User: The target is hypoxanthine phosphoribosyltransferase.

Target sequence: MRQPTKSSSTAGTTELGPVVFEAAEIAAAVSRVAEEIRSDFRGERILMVGVLKGALLFLSDLMRELADHPLTIDFVVVSSYGSNAHGRNGVRLLKDLDQSPDVEHVLLVEDIVDEGFTLSYLLNNMRSRKAASVRSCALIDKPFRRAVDVKADYVGLHAASDDFLVGYGLDFQERFRNLPHIRQLQSRVPT

Starting minibinder sequence: MTQEERWQEAKRFFPRILELIEEGKDAEARRLLEEFYAFMRESPEILERFEKGYRYLARLLEERQ

Backbone model:
């Protein structure tokens, strides 16, 4: 899932701002979320579905923390046309699952939930395909950005401000995904 | 205090207040929310950046009355 892109009409240049979540903080959140998941699923096999590309790093670290728990992984890619947020469902699957979710315990894994359109779409999609259960996990939650009534079942970190975030899979124009931490992205205001 | 220091302090309020709300400690959450607002208004930049989070927490507490 992708954060709303900064408007191209905004004056100034874009630069990396301060660290919002340090690598160690992210690692601790991943470990805590893994334990919550382990405790809830109690050995039942999980079909972990990563929402690419943003969830790549989070899913990778999360599944490794669950090395003692049965799971399989799959991926989806959804359109960023979620900008049709005026009550229209503009989200589309660009790449669907390789596996059927039928009778599976599905765990959706996202990098961030802010407006919630992608999460809402995927929850409905998986449930309509006869998954035995569908839960969701987000590394970062911005609940004050919510545009639809949806909530992740597991949340690693809460964003406190409305800053645009990059790093650890989160991007701006495909840049910064490989940062080991999460930073705010700032506009340098020309004066 | 630098603007980065203000930002680091401000960011600690939201998750702590949310945790208090989830624990049912509404009186403590309201007191900390007042501190959050007082801290935010010391800087127009901080107020603008954290206003939505503040309003979200305030709404949660209003719904619980």

Advisor: The structures and binding outcomes discussed here are all computational predictions, and none comes from an assay.

User: With the starting binder as the reference, what do Trp7→Thr in helix 1 and Lys52→Asp in helix 3 do?

Advisor: Predicted affinity falls. In the reference, Trp7 rests against the target's Val20 and hydrogen-bonds to its Asp163. Lys52 touches the target's Phe144 and forms a salt bridge with its Asp162, close to the positive Arg145. The variant cannot be placed reliably, but threonine may be too short to replace tryptophan, and aspartate may repel Asp162. Neither mutation is kept.

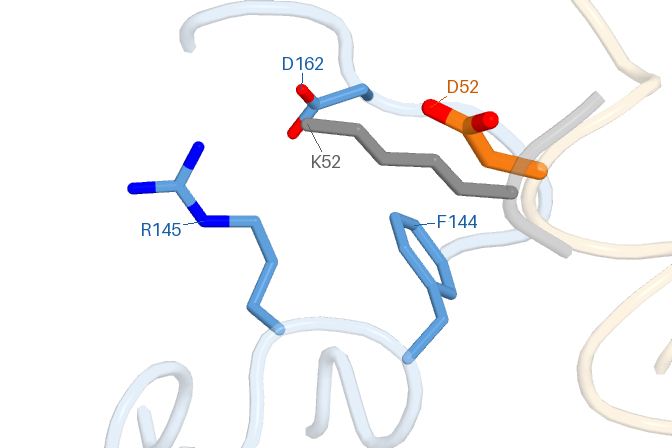
Lys52→Asp is shown with target Phe144, Arg145 and Asp162, with the old side chain gray, the new one orange and target residues blue. Only one of the repeated predictions is pictured each time, with dashes for its possible hydrogen bonds; the discussion ignores those that don't recur across predictions.

User: What about Gln8→Met with Phe14→Thr, both in helix 1?

Advisor: The pair is predicted to be harmful and is dropped. Gln8 only grazes the target's Val19, whereas Phe14 lies against its Pro143, Phe144, His158 and Ala160. No dependable binding arrangement emerges. Losing the broad nonpolar ring seems the likelier cause, though the two effects are not separated.

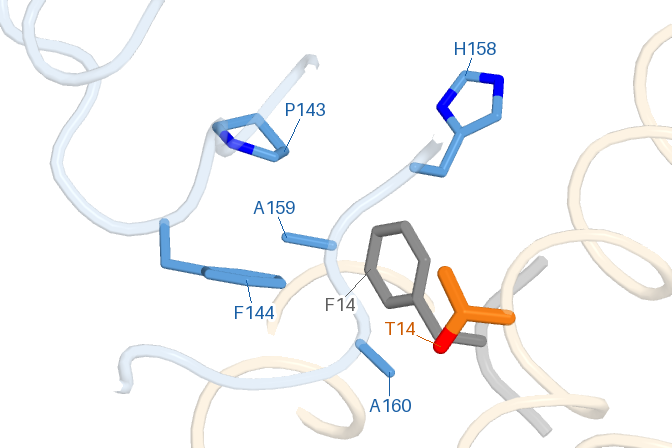
Phe14→Thr is shown among target Pro143, Phe144, His158, Ala159 and Ala160.

User: How does Glu4→Lys in helix 1 fare with Phe50→His in helix 3?

Advisor: Predicted affinity drops, so the reference stands. Glu4 originally touches the target's Pro18, and Phe50 covers its Ala160 and Ser161. The new contacts are uncertain. The more polar histidine may suit that patch less well, and the charge reversal could also contribute.

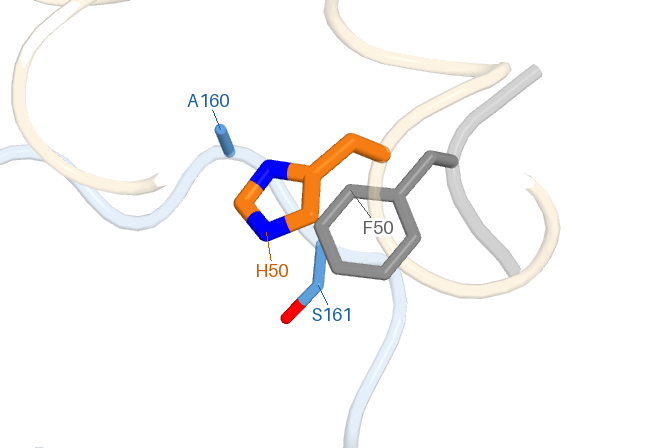
Phe50→His appears beside target Ala160 and Ser161.

User: And Pro15→Tyr in helix 1 with Lys52→Leu?

Advisor: Predicted affinity rises, and this variant becomes the reference. Pro15 has no consistent contact, but Tyr15 lies against the target's His158 and Ala160 and hydrogen-bonds to the His158 backbone. Leu52 gives up the salt bridge yet still touches the target's Phe144 and Asp162, without putting a positive charge near its Arg145. Elsewhere, the binder's Trp7 trades target Val20 for Pro18, and the binder's Phe14 trades target His158 for Ala159. Added contact, less repulsion and removal of a helix-straining proline could each help.

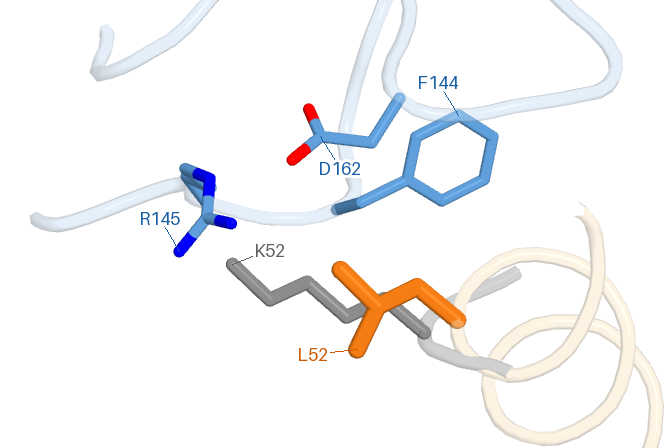
Lys52→Leu is drawn with target Phe144, Arg145 and Asp162.

User: What does Phe50→Asp do alone?

Advisor: It lowers predicted affinity and is discarded. Aspartate makes no lasting contact where the ring covers the target's Ala160 and Ser161, and the binder's Trp7 also loses target Pro18. A short, charged side chain apparently cannot supply the packing this spot needs.

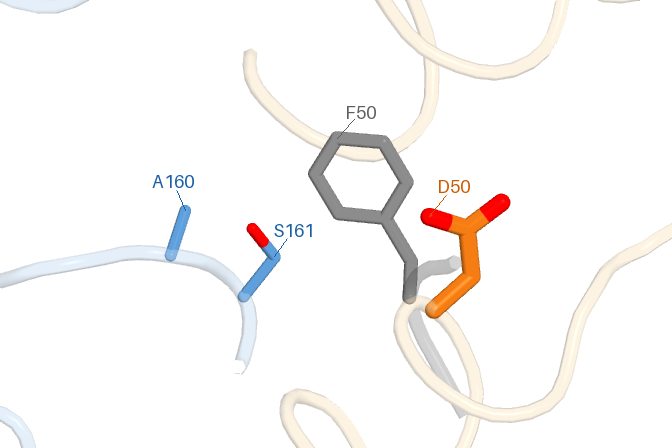
Phe50→Asp is shown near target Ala160 and Ser161.

User: What happens with Tyr15→Lys and Leu18→Lys in helix 1?

Advisor: Predicted affinity falls sharply, leaving the reference in place. Both original residues touch the target's His158, and Tyr15 adds its backbone hydrogen bond and contact with target Ala160. The variant has no reliable fit. Two flexible, charged side chains probably make a poor substitute for this largely nonpolar surface.

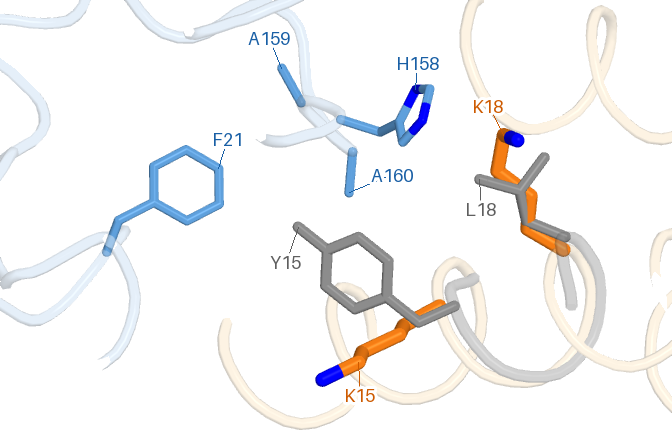
Tyr15→Lys and Leu18→Lys appear with target Phe21, His158, Ala159 and Ala160.

User: How about Lys11→Ile, also in helix 1?

Advisor: This mutation is predicted to be harmful and is not kept. Lys11 hydrogen-bonds to the backbone of the target's Val20, which an isoleucine side chain cannot do. The branched shape might also fit poorly here, but with the variant's placement uncertain, the cause remains open.

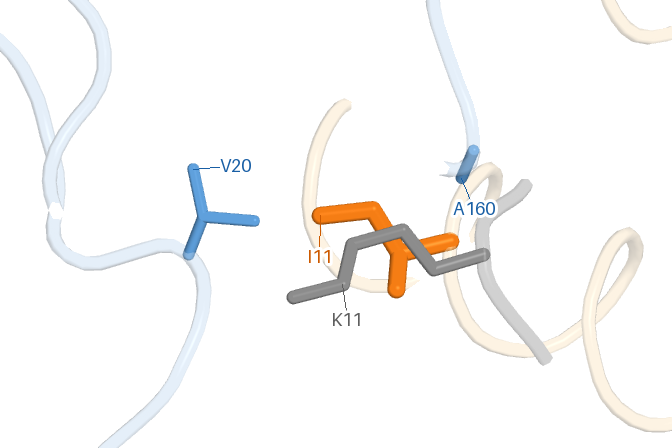
Lys11→Ile is drawn beside target Val20 and Ala160.

User: What comes of Phe14→Ile together with Tyr56→Phe in helix 3?

Advisor: There is a large fall in predicted affinity, and both are dropped. In the reference, Phe14 meets the target's Ala159 and Ala160, while Tyr56 meets its Pro143 and Phe144. No trustworthy complex emerges for the variant. The missing ring at 14, the missing hydroxyl at 56, or both could be responsible.

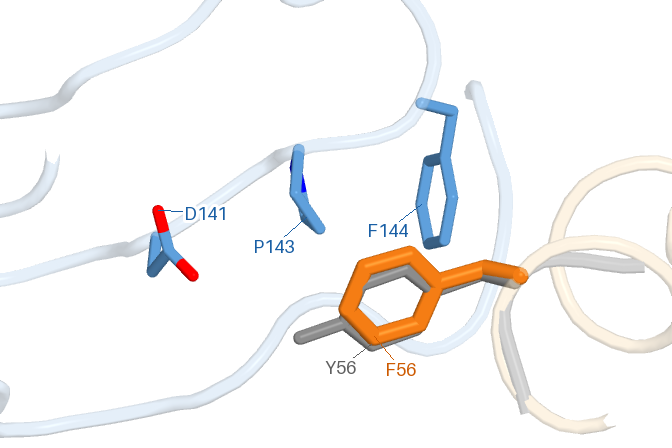
Tyr56→Phe is overlaid on the reference pose near target Asp141, Pro143 and Phe144.

User: And Phe50→Met with Leu52→Met?

Advisor: Predicted affinity falls, so neither carries forward. Phe50 sits against the target's Ala160 and Ser161, and Leu52 against its Phe144 and Asp162. Where the methionines would settle is unclear. They are nonpolar but more flexible, which suggests that shape matters as well as hydrophobicity.

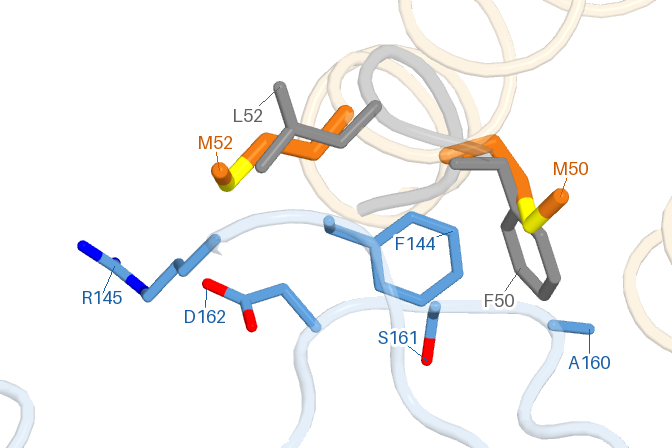
Phe50→Met and Leu52→Met are shown with target Phe144, Arg145, Ala160, Ser161 and Asp162.

User: What does Lys11→Ala do?

Advisor: It is predicted to be helpful and joins the reference. The hydrogen bond to the target's Val20 disappears, and Ala11 just brushes its Ala160. Meanwhile, the binder's Trp7 exchanges target Pro18 for Val20 and Ser161, and the binder's Glu4 picks up Pro18. Since alanine and isoleucine both remove the hydrogen bond, their opposite outcomes point toward size: a small residue may let its neighbors settle against the target.

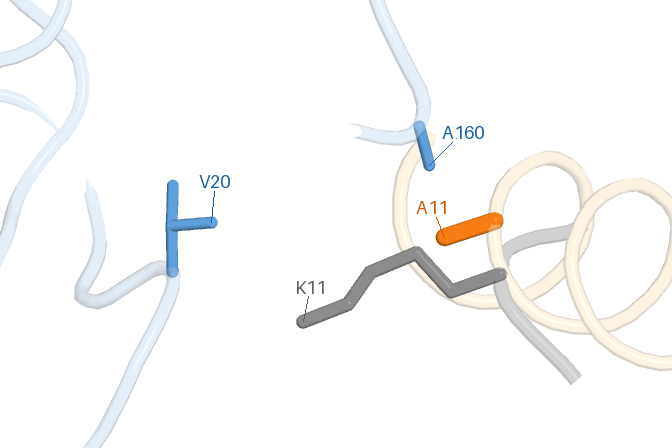
Lys11→Ala appears beside target Val20 and Ala160.

User: What about Asp26→Tyr in helix 2?

Advisor: It is predicted to be harmless, with about the same affinity. Neither residue makes a persistent target contact, which probably explains the indifference. The reference keeps Asp26.

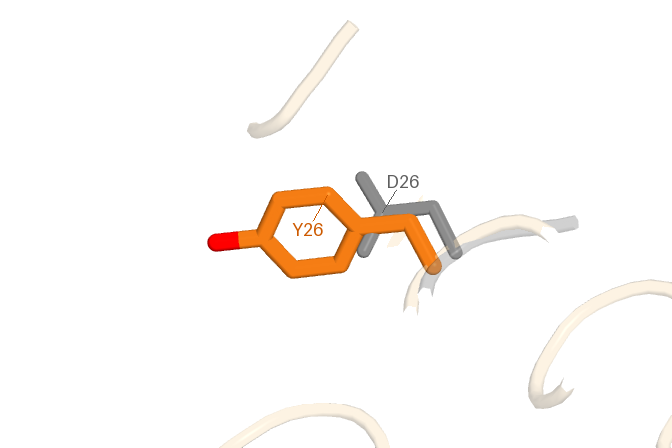
Asp26→Tyr is shown with no target residue close enough to draw.

User: How do Glu4→Lys and Phe14→Trp fare together?

Advisor: Predicted affinity falls steeply, and the reference is unchanged. Lys4 loses the contact with target Pro18. Trp14 keeps the target's Phe144 and Ala160 and adds its His158 and Ala159. However, the binder's Trp7 loses target Ser161, its Leu52 loses target Arg145, and its Arg49 loses a backbone hydrogen bond to target Asp162. The larger ring may unsettle the wider interface, although Lys4 could share the blame.

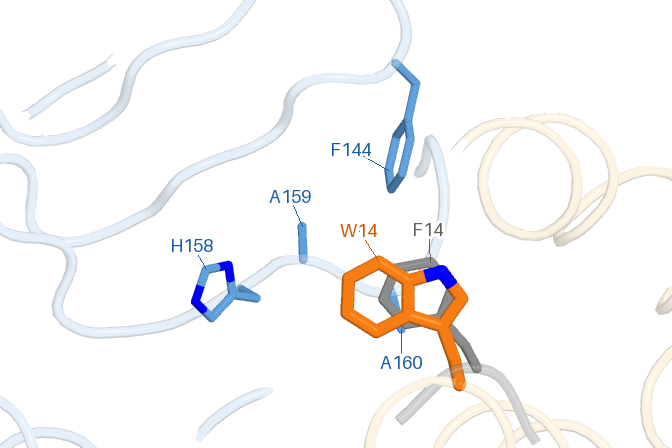
Phe14→Trp is drawn among target Phe144, His158, Ala159 and Ala160.

User: And Glu45→Asp with Phe50→Leu, both in helix 3?

Advisor: The combination is predicted to be very harmful and is set aside. Glu45 has no regular target partner, while Phe50 covers the target's Ala160 and Ser161. The variant's position is unresolved. Leucine may fail to replace the flat ring, and aspartate could weaken the helix.

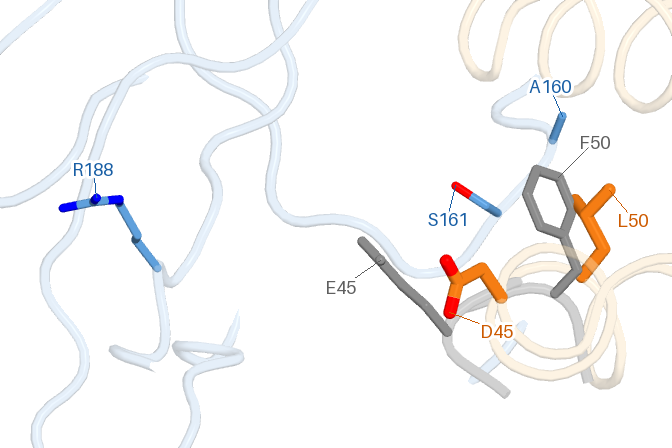
Phe50→Leu and Glu45→Asp appear with target Ala160, Ser161 and Arg188.

User: What happens with Trp7→Ala and Tyr15→Phe?

Advisor: Predicted affinity drops greatly, so both originals stay. Alanine removes the ring that touches the target's Val20 and Ser161 and hydrogen-bonds to its Asp163. Phenylalanine lacks the hydroxyl for bonding to the target's His158 backbone. Either loss could matter, and no reliable structure distinguishes them.

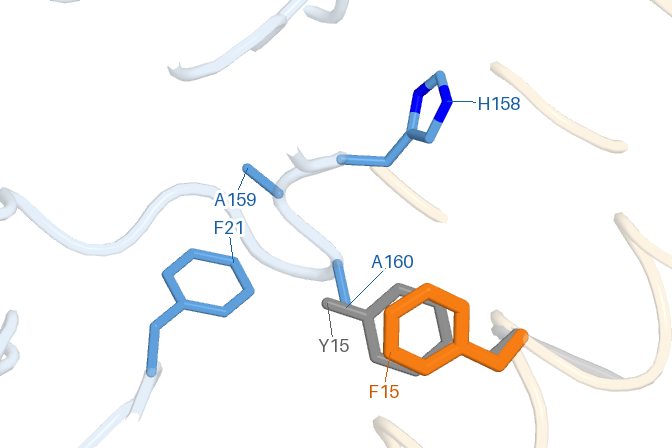
Tyr15→Phe is overlaid on the reference pose beside target Phe21, His158, Ala159 and Ala160.

User: How about Phe14→Ile with Tyr15→Glu?

Advisor: This variant is predicted to be strongly harmful to binding and is rejected. The two reference rings together cover the target's Phe144, His158 and Ala160. The replacements cannot be placed with confidence, but removing both rings and adding a charge plausibly breaks up that packing.

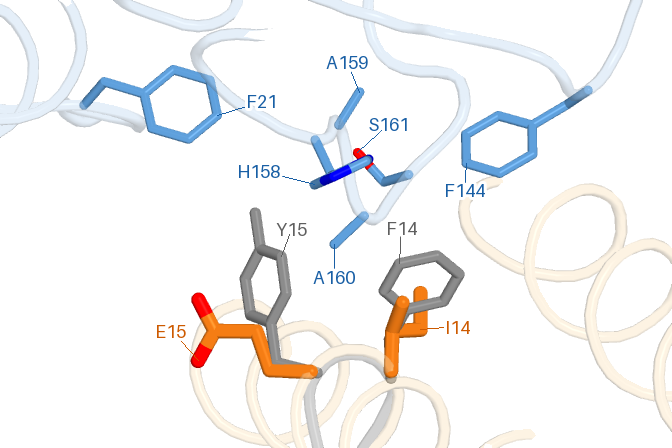
Phe14→Ile and Tyr15→Glu are overlaid on the reference pose with target Phe21, Phe144 and His158 through Ser161.

User: What does Phe50→Tyr do?

Advisor: Predicted affinity falls, and Phe50 stays. Tyrosine still covers the target's Ala160 and Ser161, but the binder's Glu4 loses target Pro18, and its Trp7 loses target Val20 and Ser161. Making room for the hydroxyl may shift how helix 1 meets the target.

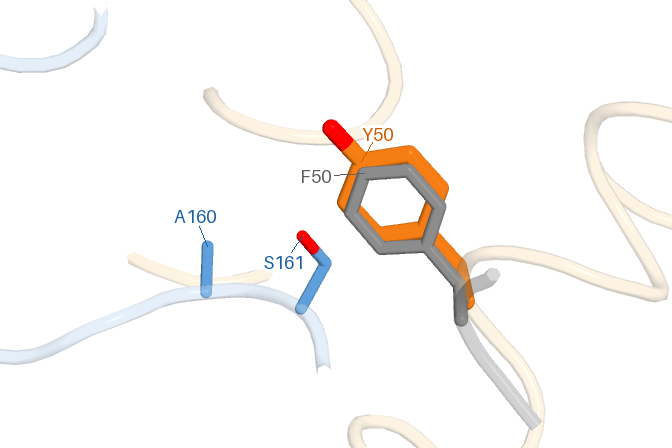
Phe50→Tyr is shown against target Ala160 and Ser161.

User: And Glu19→Ala in helix 1 with Arg49→Ser in helix 3?

Advisor: Predicted affinity rises, making this the reference. Position 19 has no stable target contact before or after. Ser49 keeps the backbone hydrogen bond to the target's Asp162, replaces a salt bridge to its Asp163 with a hydrogen bond, and loses the hydrogen bond to its Gln184. These contacts do not explain the gain, and neither mutation can be credited alone.

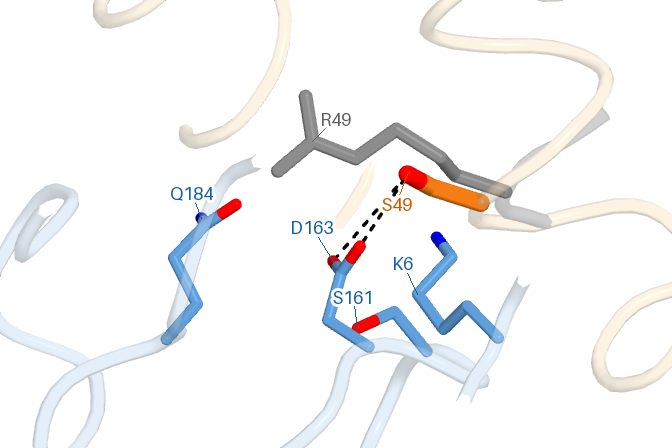
Arg49→Ser is drawn with target Lys6, Ser161, Asp163 and Gln184.

User: What about Ser49→Arg with Gly53→Ala, both in helix 3?

Advisor: The pair is predicted to be helpful, and both carry forward. Arg49 restores the salt bridge to the target's Asp163 and the hydrogen bond to its Gln184, keeping the backbone bond to Asp162. Where Gly53 only skims the target's Phe144, Ala53 rests against it. The added methyl may fill a small gap and steady the helix, though its contribution is not separated from arginine's.

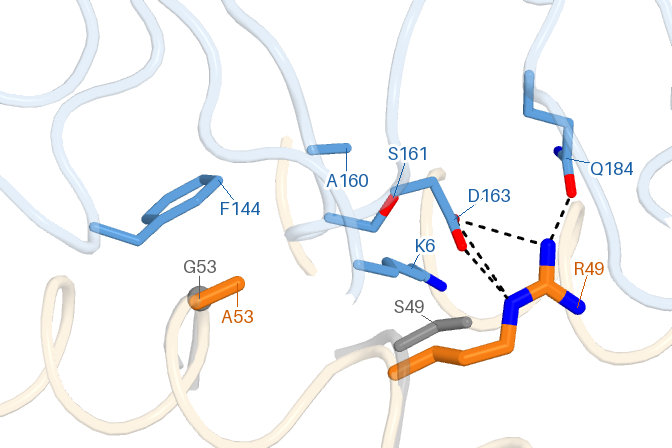
Ser49→Arg and Gly53→Ala appear with target Lys6, Phe144, Ala160, Ser161, Asp163 and Gln184.

User: Which design is best overall?

Advisor: That last variant is, with predicted affinity far above the start and a confidently modelled interface. It carries Lys11→Ala, Pro15→Tyr, Glu19→Ala, Lys52→Leu and Gly53→Ala.

Final sequence: MTQEERWQEAARFFYRILALIEEGKDAEARRLLEEFYAFMRESPEILERFELAYRYLARLLEERQ

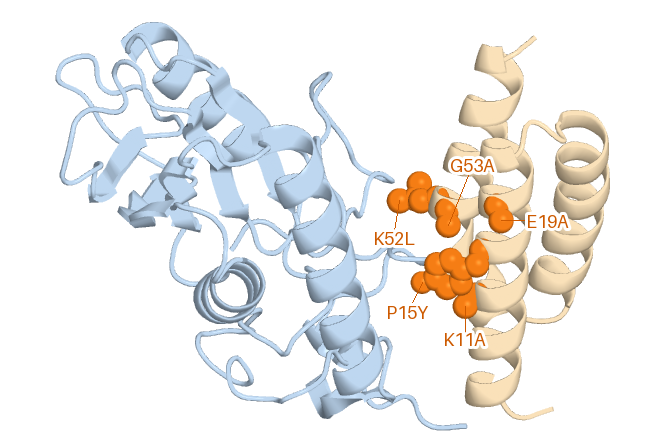
The final complex shows the target in pale blue and the binder in pale orange, with side chains that differ from the start as orange spheres.

User: What does this target want from a binder?

Advisor: The predictions favor closely fitted rings and nonpolar groups against the target's loops, supported by hydrogen bonds. On binder helix 1, that means Trp7 reaching target Val20, Ser161 and Asp163, Phe14 against target Phe144 and Ala160, and Tyr15 and Leu18 against target His158, with the tyrosine bonding to its backbone. Small alanine is favored at binder position 11, while Glu4 touches target Pro18.

On binder helix 3, they favor Phe50 over target Ala160 and Ser161, an uncharged Leu52 beside target Arg145 and Asp162, and Ala53 and Tyr56 against target Phe144. The binder's Arg49 supplies polar links to target Asp162, Asp163 and Gln184, although serine there also appears in an improved variant.

The predictions argue most directly against isoleucine at binder position 11 and aspartate or tyrosine at 50. They also disfavor every variant that replaces Trp7, Phe14, Tyr15 or Tyr56, even with another aromatic residue, though that evidence comes from paired mutations.